# Substitutions in a minibinder against ForF

The surface of Sulfurihydrogenibium ForF covered by this binder runs from the end of a helix, through a proline-containing loop, into a strand. Beside it lies a second loop carrying a tyrosine and a glutamate.

The target sequence, possibly a single domain: MELKEKLQKVQEKLENANINPDIDLEFFFFDENSNPLTKPYILVKYYPTETDVRESKIELSQSLLNEDVDNIVGFITFQIENFESEIDSVEFGGE

The starting binder, 84 residues long: SMLNRRQMVRMRRLMRRIADQAKKEGIDNPAFDEQYQYVADMVKKGKLIDIEAFIRELESKVKDDPKAYSLFKRKVNQFRNLAN

A model of the two together, with the target as the first chain:
């Protein structure tokens, strides 16, 4: 599978899987000519309150990009869930 | 299903971000701003919204605008999940 097609499928699956109303994903996968970036990444924005935003950058290493689409999506999904859980424990659980 | 008070506040927050995203994407369609203002007004008045009716109304406003419809489709599952 070509890297461009793989990244397109990863993005599509993550957008469809993102059901949390408090999380936005920004994808930095392609340049202005639709070519894959050398260091593709995802910016995860979590909005736990009206005025608060927390960000995490998930870089897609070359070894990760060699995995199947579903494995890449699973890793990224796990990172997003860990990020949200860590923020929730500090903001709401740790008081 | 009818949203509760906390879900309404989350919906206002989500709609604000979507309206802002539409501007960043150059979407020249007032639907997202209009629906944000509607949600904000309902929150201010302590009134609740049926999420499925809201989704249908927003879809109807954007379905003939390819850029706006694309943004709507990317966000619709977040709207549905507000009720959970």
């Amino acid at each position: 599978m070509e890297l461009k097609e793989k990244l397109q499928k990863v993005q599509e699956k993550l957008e469809n899987a993102n059901i949390n109303p408090d999380i936005d994903l920004e994808f930095f996968f392609f340049d202005e000519n639709s070519n894959p970036l050398t260091k593709p990444y995802i910016l995860v924005k979590y909005y736990p309150t009206e005025t608060d935003v927390r960000e995490s950058k998930i870089e897609l290493s070359q070894s990760l990009l060699n995995e199947d689409v579903d494995n890449i999506v699973g890793f990224i999904t796990f990172q997003i869930e860990n990020f949200e859980s860590e923020i929730d424990s500090v903001e709401f659980g740790g008081e | 299903s009818m949203l509760n008070r906390r879900q309404m506040v989350r919906m206002r927050r989500l709609m604000r971000r979507i309206a802002d995203q539409a501007k960043k994407e150059g979407i020249d369609n007032p639907a997202f701003d209009e629906q944000y203002q509607y949600v904000a007004d309902m929150v201010k008045k302590g009134k609740l919204i049926d999420i499925e009716a809201f989704i249908r109304e927003l879809e109807s406003k954007v379905k003939d605008d390819p850029k706006a419809y694309s943004l709507f489709k990317r966000k619709v599952n977040q709207f549905r999940n507000l009720a959970n």

All structures and binding effects described here were predicted by computation, and none was measured in a laboratory. Each variant was built on the running best, and every substitution was in the binder.

## Variant 1: Arg12→Asn, Arg74→Gln and Gln78→Tyr

These substitutions changed one position in helix 1 and two in helix 4. The starting design had no reliable placement on the target, so the original contacts were unknown. The combination was predicted to be damaging. It also lacked a reliable placement, leaving no contacts to explain the decline.

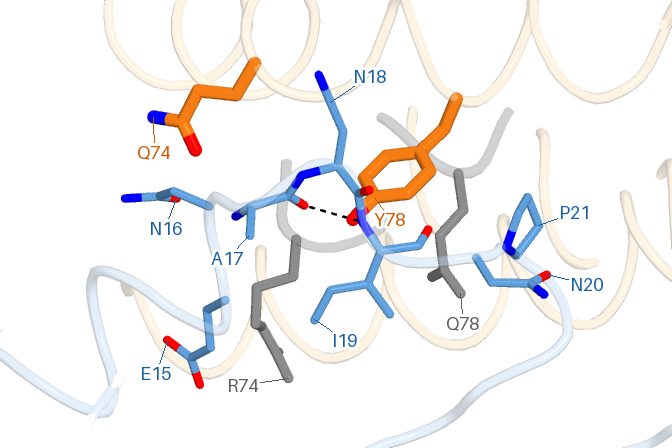
Gln78→Tyr and Arg74→Gln near target Glu15 through Pro21, with old side chains gray, new ones orange and target residues blue. In every panel, a dashed line is a polar contact in that particular model; the discussion ignores those that don't recur across predictions.

## Variant 2: Arg13→His

Arg13 in helix 1, likewise without assignable contacts, became histidine. This was predicted to be highly advantageous, and the variant became the running best. The binder now had a defined position, with His13 against target Tyr47 and Glu50. A compact aromatic ring probably fitted beside the tyrosine better than a long, flexible arginine.

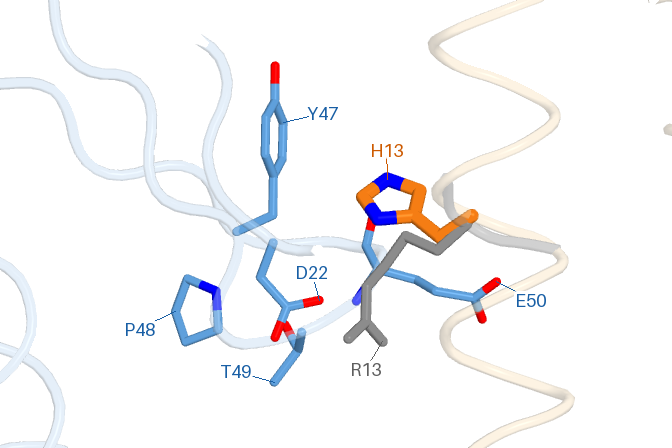
Arg13→His with target Asp22, Tyr47 and Glu50.

## Variant 3: Arg17→Val

Arg17 in helix 1 formed a salt bridge with target Asp24, lay against target Tyr47 and hydrogen-bonded to the backbone of target Pro21. Valine was predicted to be severely damaging. The binder no longer docked convincingly, plausibly because valine has neither the reach nor the charged, hydrogen-bonding tip of arginine.

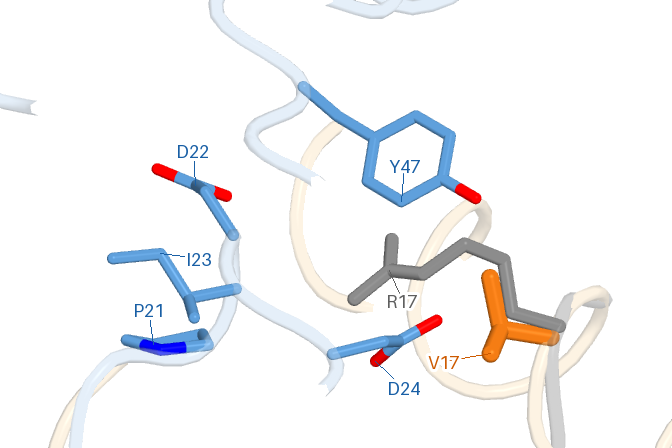
Arg17→Val overlaid on the earlier pose, with target Pro21, Asp24 and Tyr47.

## Variant 4: His13→Ala, Lys24→Trp and Gln78→Val

In helix 1, His13 rested against target Tyr47 and Glu50, while Lys24 grazed target Glu26. Gln78 lay along target Asn18 through Pro21 and hydrogen-bonded to the target backbone at Asn20 and Ile23. Replacing all three was predicted to be very damaging, and the placement became uncertain. Losing the ring or the backbone bonds could have been responsible.

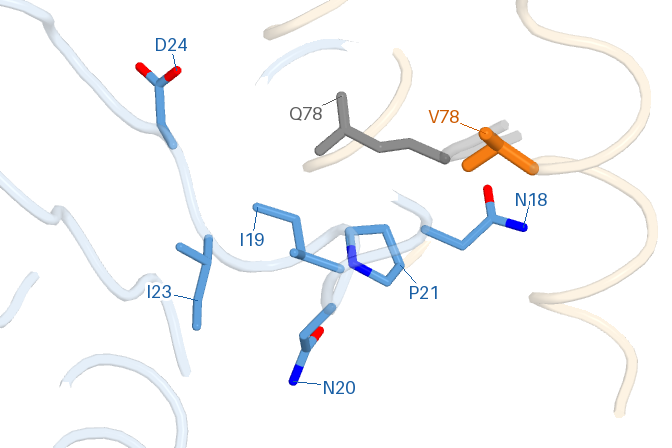
Gln78→Val with target Asn18 through Pro21, Ile23 and Asp24.

## Variant 5: Leu14→Phe and Lys75→Pro

Leu14 in helix 1 brushed target Pro21, and Lys75 in helix 4 brushed target Asp24. The pair of substitutions was predicted to be strongly damaging, with no dependable complex. Proline may have distorted helix 4, or phenylalanine may have crowded the interface.

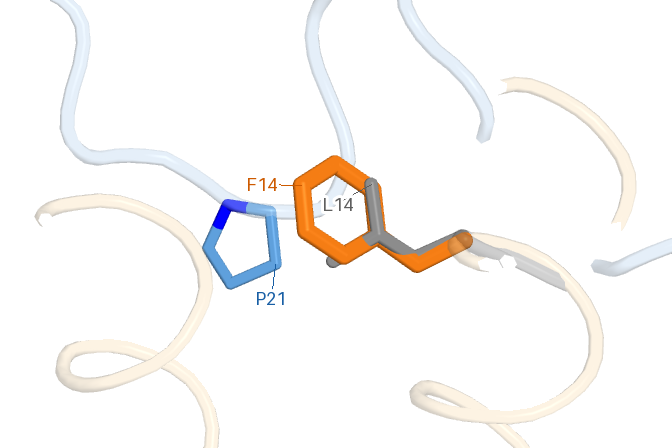
Leu14→Phe overlaid on the earlier pose, beside target Pro21.

## Variant 6: Arg10→Ile

Arg10 in helix 1 made a salt bridge with target Asp22. The prediction for isoleucine was heavily damaging, and the binder lost its defined position. A hydrocarbon side chain cannot pair with a carboxylate, which suggested that this bridge was an important anchor.

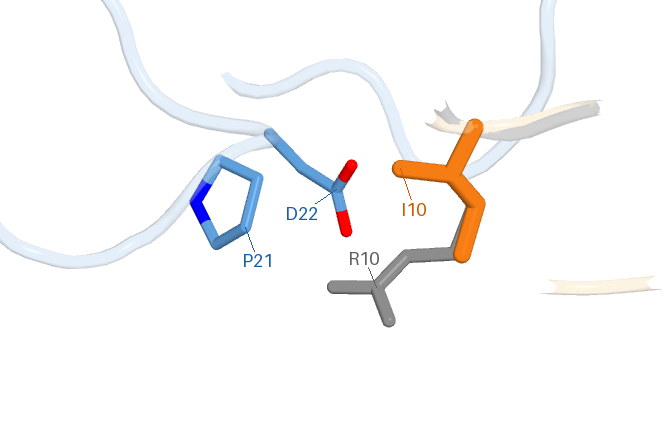
Arg10→Ile overlaid on the earlier pose, with target Pro21 and Asp22.

## Variant 7: Leu48→Lys and Asn77→Gln

Leu48 sat in a binder loop without persistent target contact, while Asn77 in helix 4 lightly touched target Asn16 and Ile19. Together the substitutions were predicted to be highly advantageous, and both were carried forward.

Gln77 settled against target Asn16, and Lys48 made no lasting contact. Binder Gln78 gave up contacts with target Ile19 and Asn20 but gained hydrogen bonds to target Asp24 and the backbone of target Pro21. The longer glutamine at 77 may have reseated helix 4, although a contribution from Lys48 could not be excluded. The gain came despite binder Lys24 approaching the like charge of target Lys45.

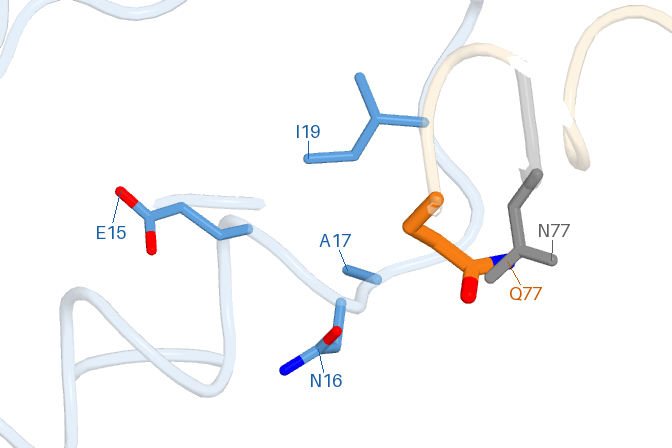
Asn77→Gln with target Glu15, Asn16, Ala17 and Ile19.

## Variant 8: Lys75→Ser and Gln78→Ala

Lys75 only skimmed target Asp24, whereas Gln78 hydrogen-bonded to that residue and to the target backbone at Pro21 and Ile23. Shortening both was predicted to be severely damaging. No clear binding mode remained, most likely because alanine could not supply those bonds, though the substitutions were not separated.

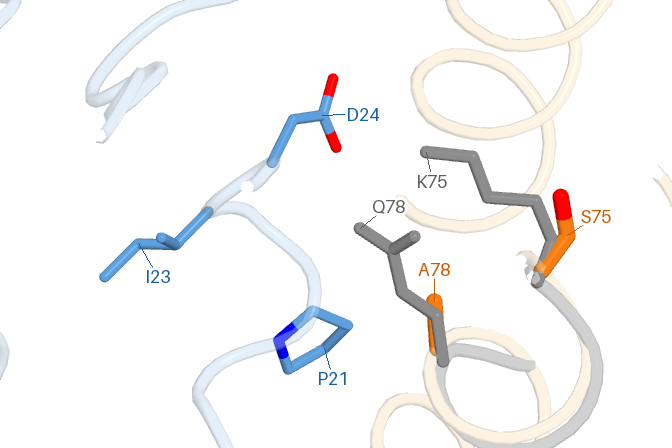
Gln78→Ala and Lys75→Ser overlaid on the earlier pose, with target Pro21, Ile23 and Asp24.

## Variant 9: Val9→Arg

Val9 in helix 1 made marginal contact with target Glu50. Arginine was predicted to be very damaging in this background. The docking became unreliable despite the apparent charge match, and the contacts did not explain why.

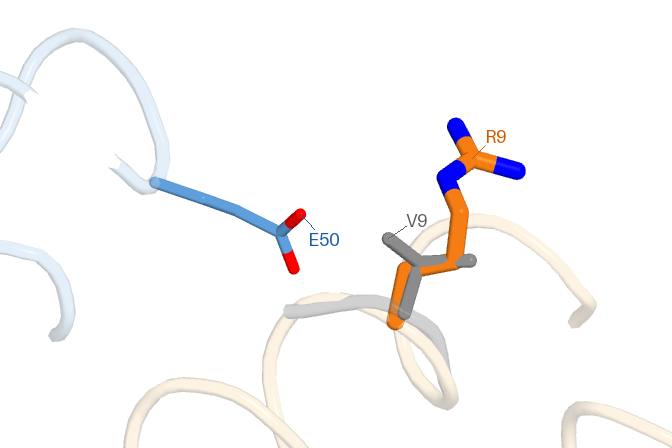
Val9→Arg overlaid on the earlier pose, near target Glu50.

## Variant 10: Met2→Tyr, Val9→Arg and Gln37→Arg

Val9, at the edge of target Glu50, was replaced along with Met2 in a loop and Gln37 in helix 2, neither of which consistently met the target. This set was predicted to be strongly damaging. The complex was again undefined, so the added substitutions had not compensated for Arg9.

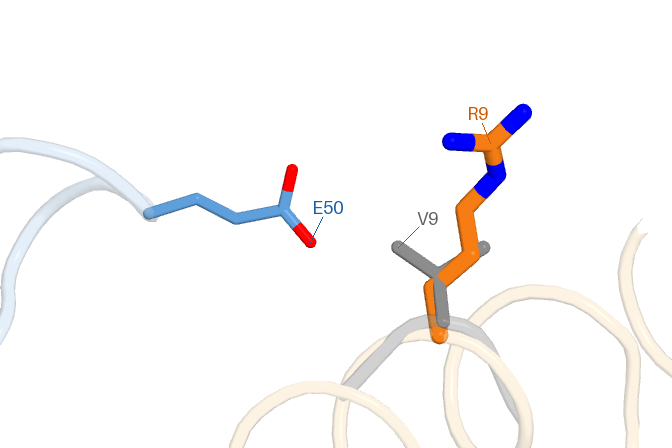
Val9→Arg from the triple substitution, overlaid on the earlier pose near target Glu50.

## Variant 11: Val9→Arg and Gln37→Arg

Here Met2 stayed, while the lightly contacting Val9 and the noncontacting Gln37 both became arginine. The predicted effect was again very damaging, with no settled placement. Extra positive charge alone was apparently insufficient to help against this acidic surface.

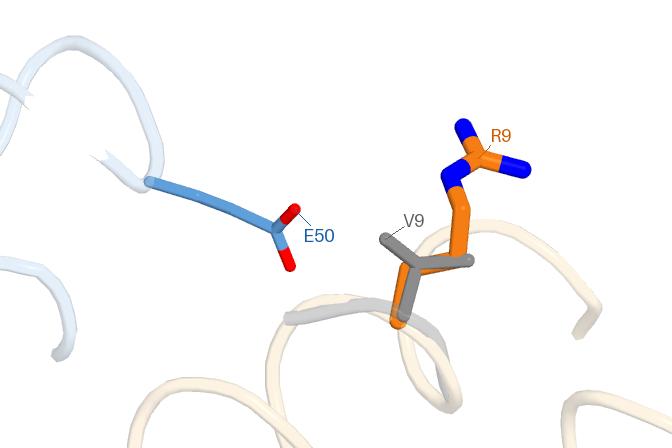
Val9→Arg from the double substitution, overlaid on the earlier pose near target Glu50.

## Variant 12: Arg74→Gln

Arg74 in helix 4 lay against target Glu15. Glutamine was predicted to be severely damaging and left the binder's position uncertain. Although no salt bridge had been modelled there, arginine's length or its charge near the glutamate probably mattered.

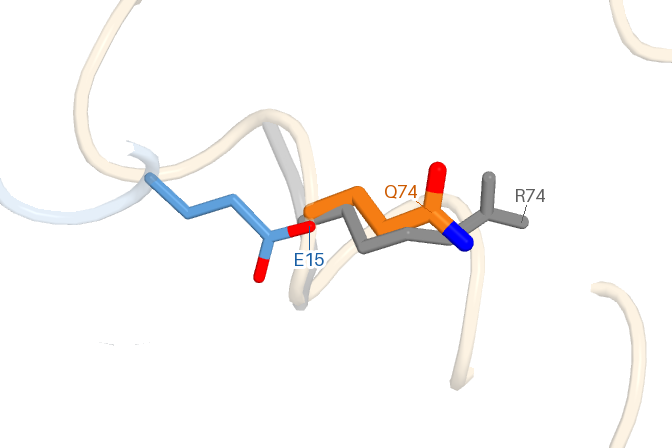
Arg74→Gln overlaid on the earlier pose, beside target Glu15.

## Variant 13: Arg12→Lys, Arg74→Lys and Asn81→Met

Arg12 formed a salt bridge with target Glu50, and Arg74 contacted target Glu15. Asn81 in helix 4 hydrogen-bonded to the target backbone at Ala17 and Ile19 and touched target Asn18 and Pro21. The three substitutions were predicted to be heavily damaging, yielding no trustworthy complex. Methionine's inability to replace the amide's bonds was one likely cause, but the lysines, while preserving charge, also changed shape and reach.

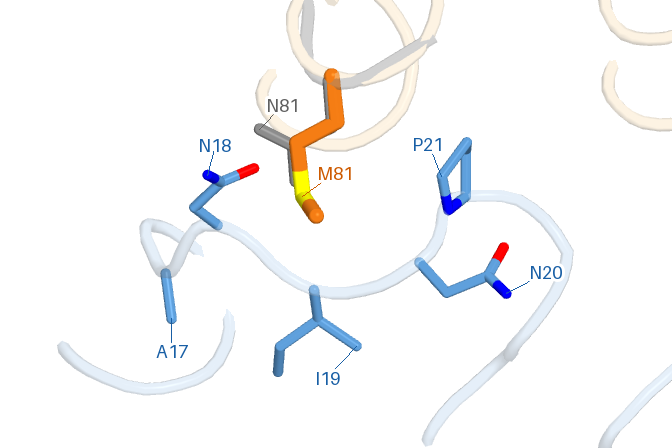
Asn81→Met overlaid on the earlier pose, with target Ala17 through Pro21.

## Variant 14: Arg5→Pro, Val9→Arg and Phe79→Leu

Arg5 in helix 1 and Phe79 in helix 4 had no stable target contacts, and Val9 grazed target Glu50. This combination was predicted to be advantageous and became the running best.

Arg9 still only grazed target Glu50, Pro5 and Leu79 made no steady contacts, and binder Lys24 lost a salt bridge with target Glu26. The contacts therefore did not explain the gain. Since Arg9 had been damaging in three earlier variants, Pro5 or Leu79 may have adjusted the binder's own structure enough to accommodate it.

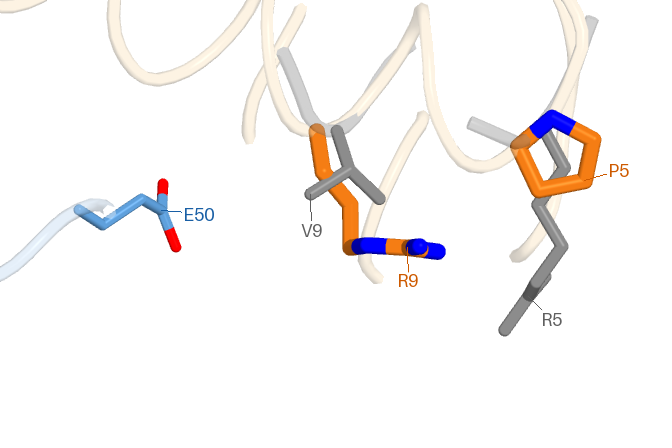
Val9→Arg and Arg5→Pro with target Glu50.

## Variant 15: Leu14→Met

Leu14 made glancing contact with target Pro21 and Asp24. Methionine was predicted to be damaging, even though both Met14 and binder Arg10 now pressed against target Pro21. Its greater flexibility or a poorer fit within the binder may have outweighed the added contact.

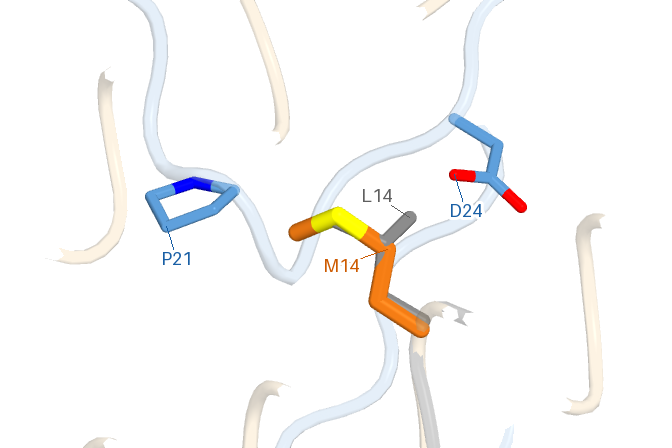
Leu14→Met with target Pro21 and Asp24.

## Variant 16: Arg17→Gln and Gln78→Glu

Arg17 and Gln78 both engaged target Asp24 and the backbone of target Pro21. Changing them together was predicted to be severely damaging, and the binder could no longer be placed reliably. Removing a positive charge while adding a negative one probably turned attraction to the aspartate into repulsion.

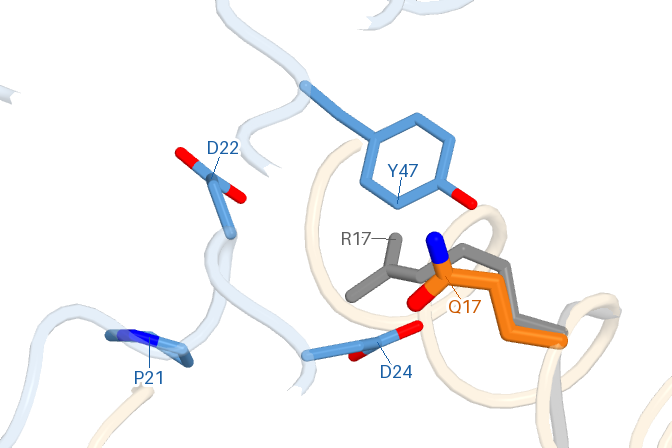
Arg17→Gln overlaid on the earlier pose, with target Pro21, Asp22, Asp24 and Tyr47.

## Variant 17: His13→Arg, Glu34→Gln and Arg74→Lys

His13 sat against target Tyr47 and Glu50, by now also hydrogen-bonding to the latter's backbone. Glu34 in helix 2 had no regular target partner, and Arg74 met target Glu15. The variant was predicted to be very damaging, with no defined docking. This was consistent with the earlier advantage of histidine over arginine, although the other substitutions may have contributed.

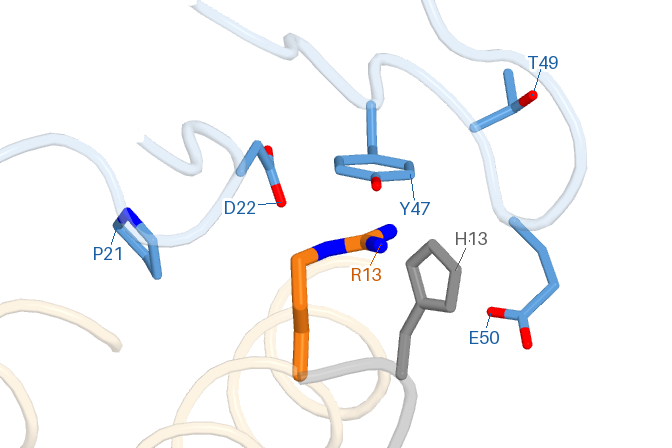
His13→Arg with target Asp22, Tyr47 and Glu50.

## Variant 18: Gln78→Asn and Leu82→Val

Both helix 4 residues rested on target Pro21, and Gln78 also hydrogen-bonded to target Pro21, Ile23 and Asp24. Trimming each by one carbon was predicted to be strongly damaging. No convincing complex remained, suggesting that similar chemistry could not make up for lost reach at one or both positions.

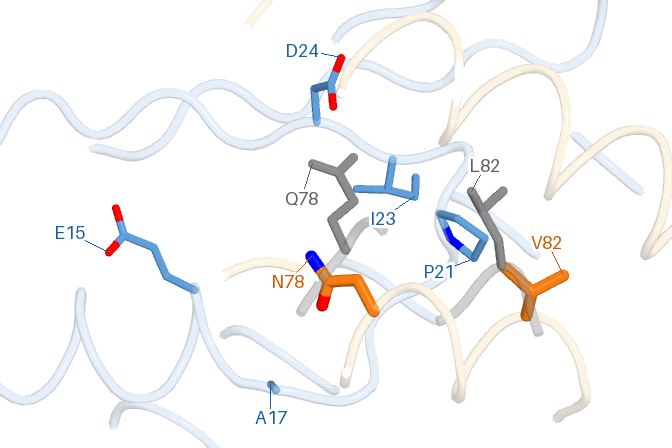
Gln78→Asn and Leu82→Val with target Pro21, Ile23 and Asp24.

## The final design and what the predictions favored

Variant 14 was the overall best, carrying Arg5→Pro, Val9→Arg, Arg13→His, Leu48→Lys, Asn77→Gln and Phe79→Leu. It was predicted to be far better than the start, with a confidently modelled interface.

Its sequence: SMLNPRQMRRMRHLMRRIADQAKKEGIDNPAFDEQYQYVADMVKKGKKIDIEAFIRELESKVKDDPKAYSLFKRKVQQLRNLAN

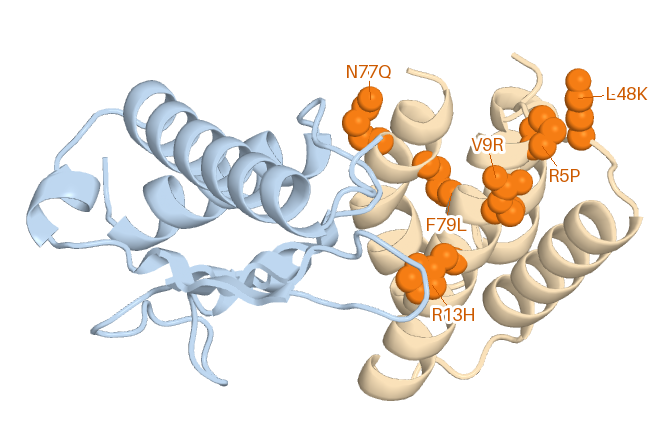
The final complex, with the target pale blue, the binder pale orange and side chains that differ from the start as orange spheres.

On binder helix 1, the predictions favored arginines matched to particular carboxylates: Arg10 with target Asp22, and Arg17 with target Asp24. Arg12 paired with target Glu50 but was never changed alone. At position 13, facing target Tyr47, histidine was strongly preferred to arginine.

On helix 4, they favored Arg74 beside target Glu15, followed by neutral amides: Gln77 against target Asn16, and Gln78 and Asn81 hydrogen-bonding to the target backbone. Leu82 supplied hydrophobic contact with target Pro21, and the terminal Asn84 bonded to target Asn18. Apart from Arg74, these assignments rested on modelled contacts or combined substitutions.

The predictions argued against removing the anchoring arginines, adding positive charge indiscriminately or enlarging Leu14. They also disfavored combinations that put proline within helix 4, brought an acid near target Asp24, or took length or hydrogen-bonding ability from the amides that met the target backbone.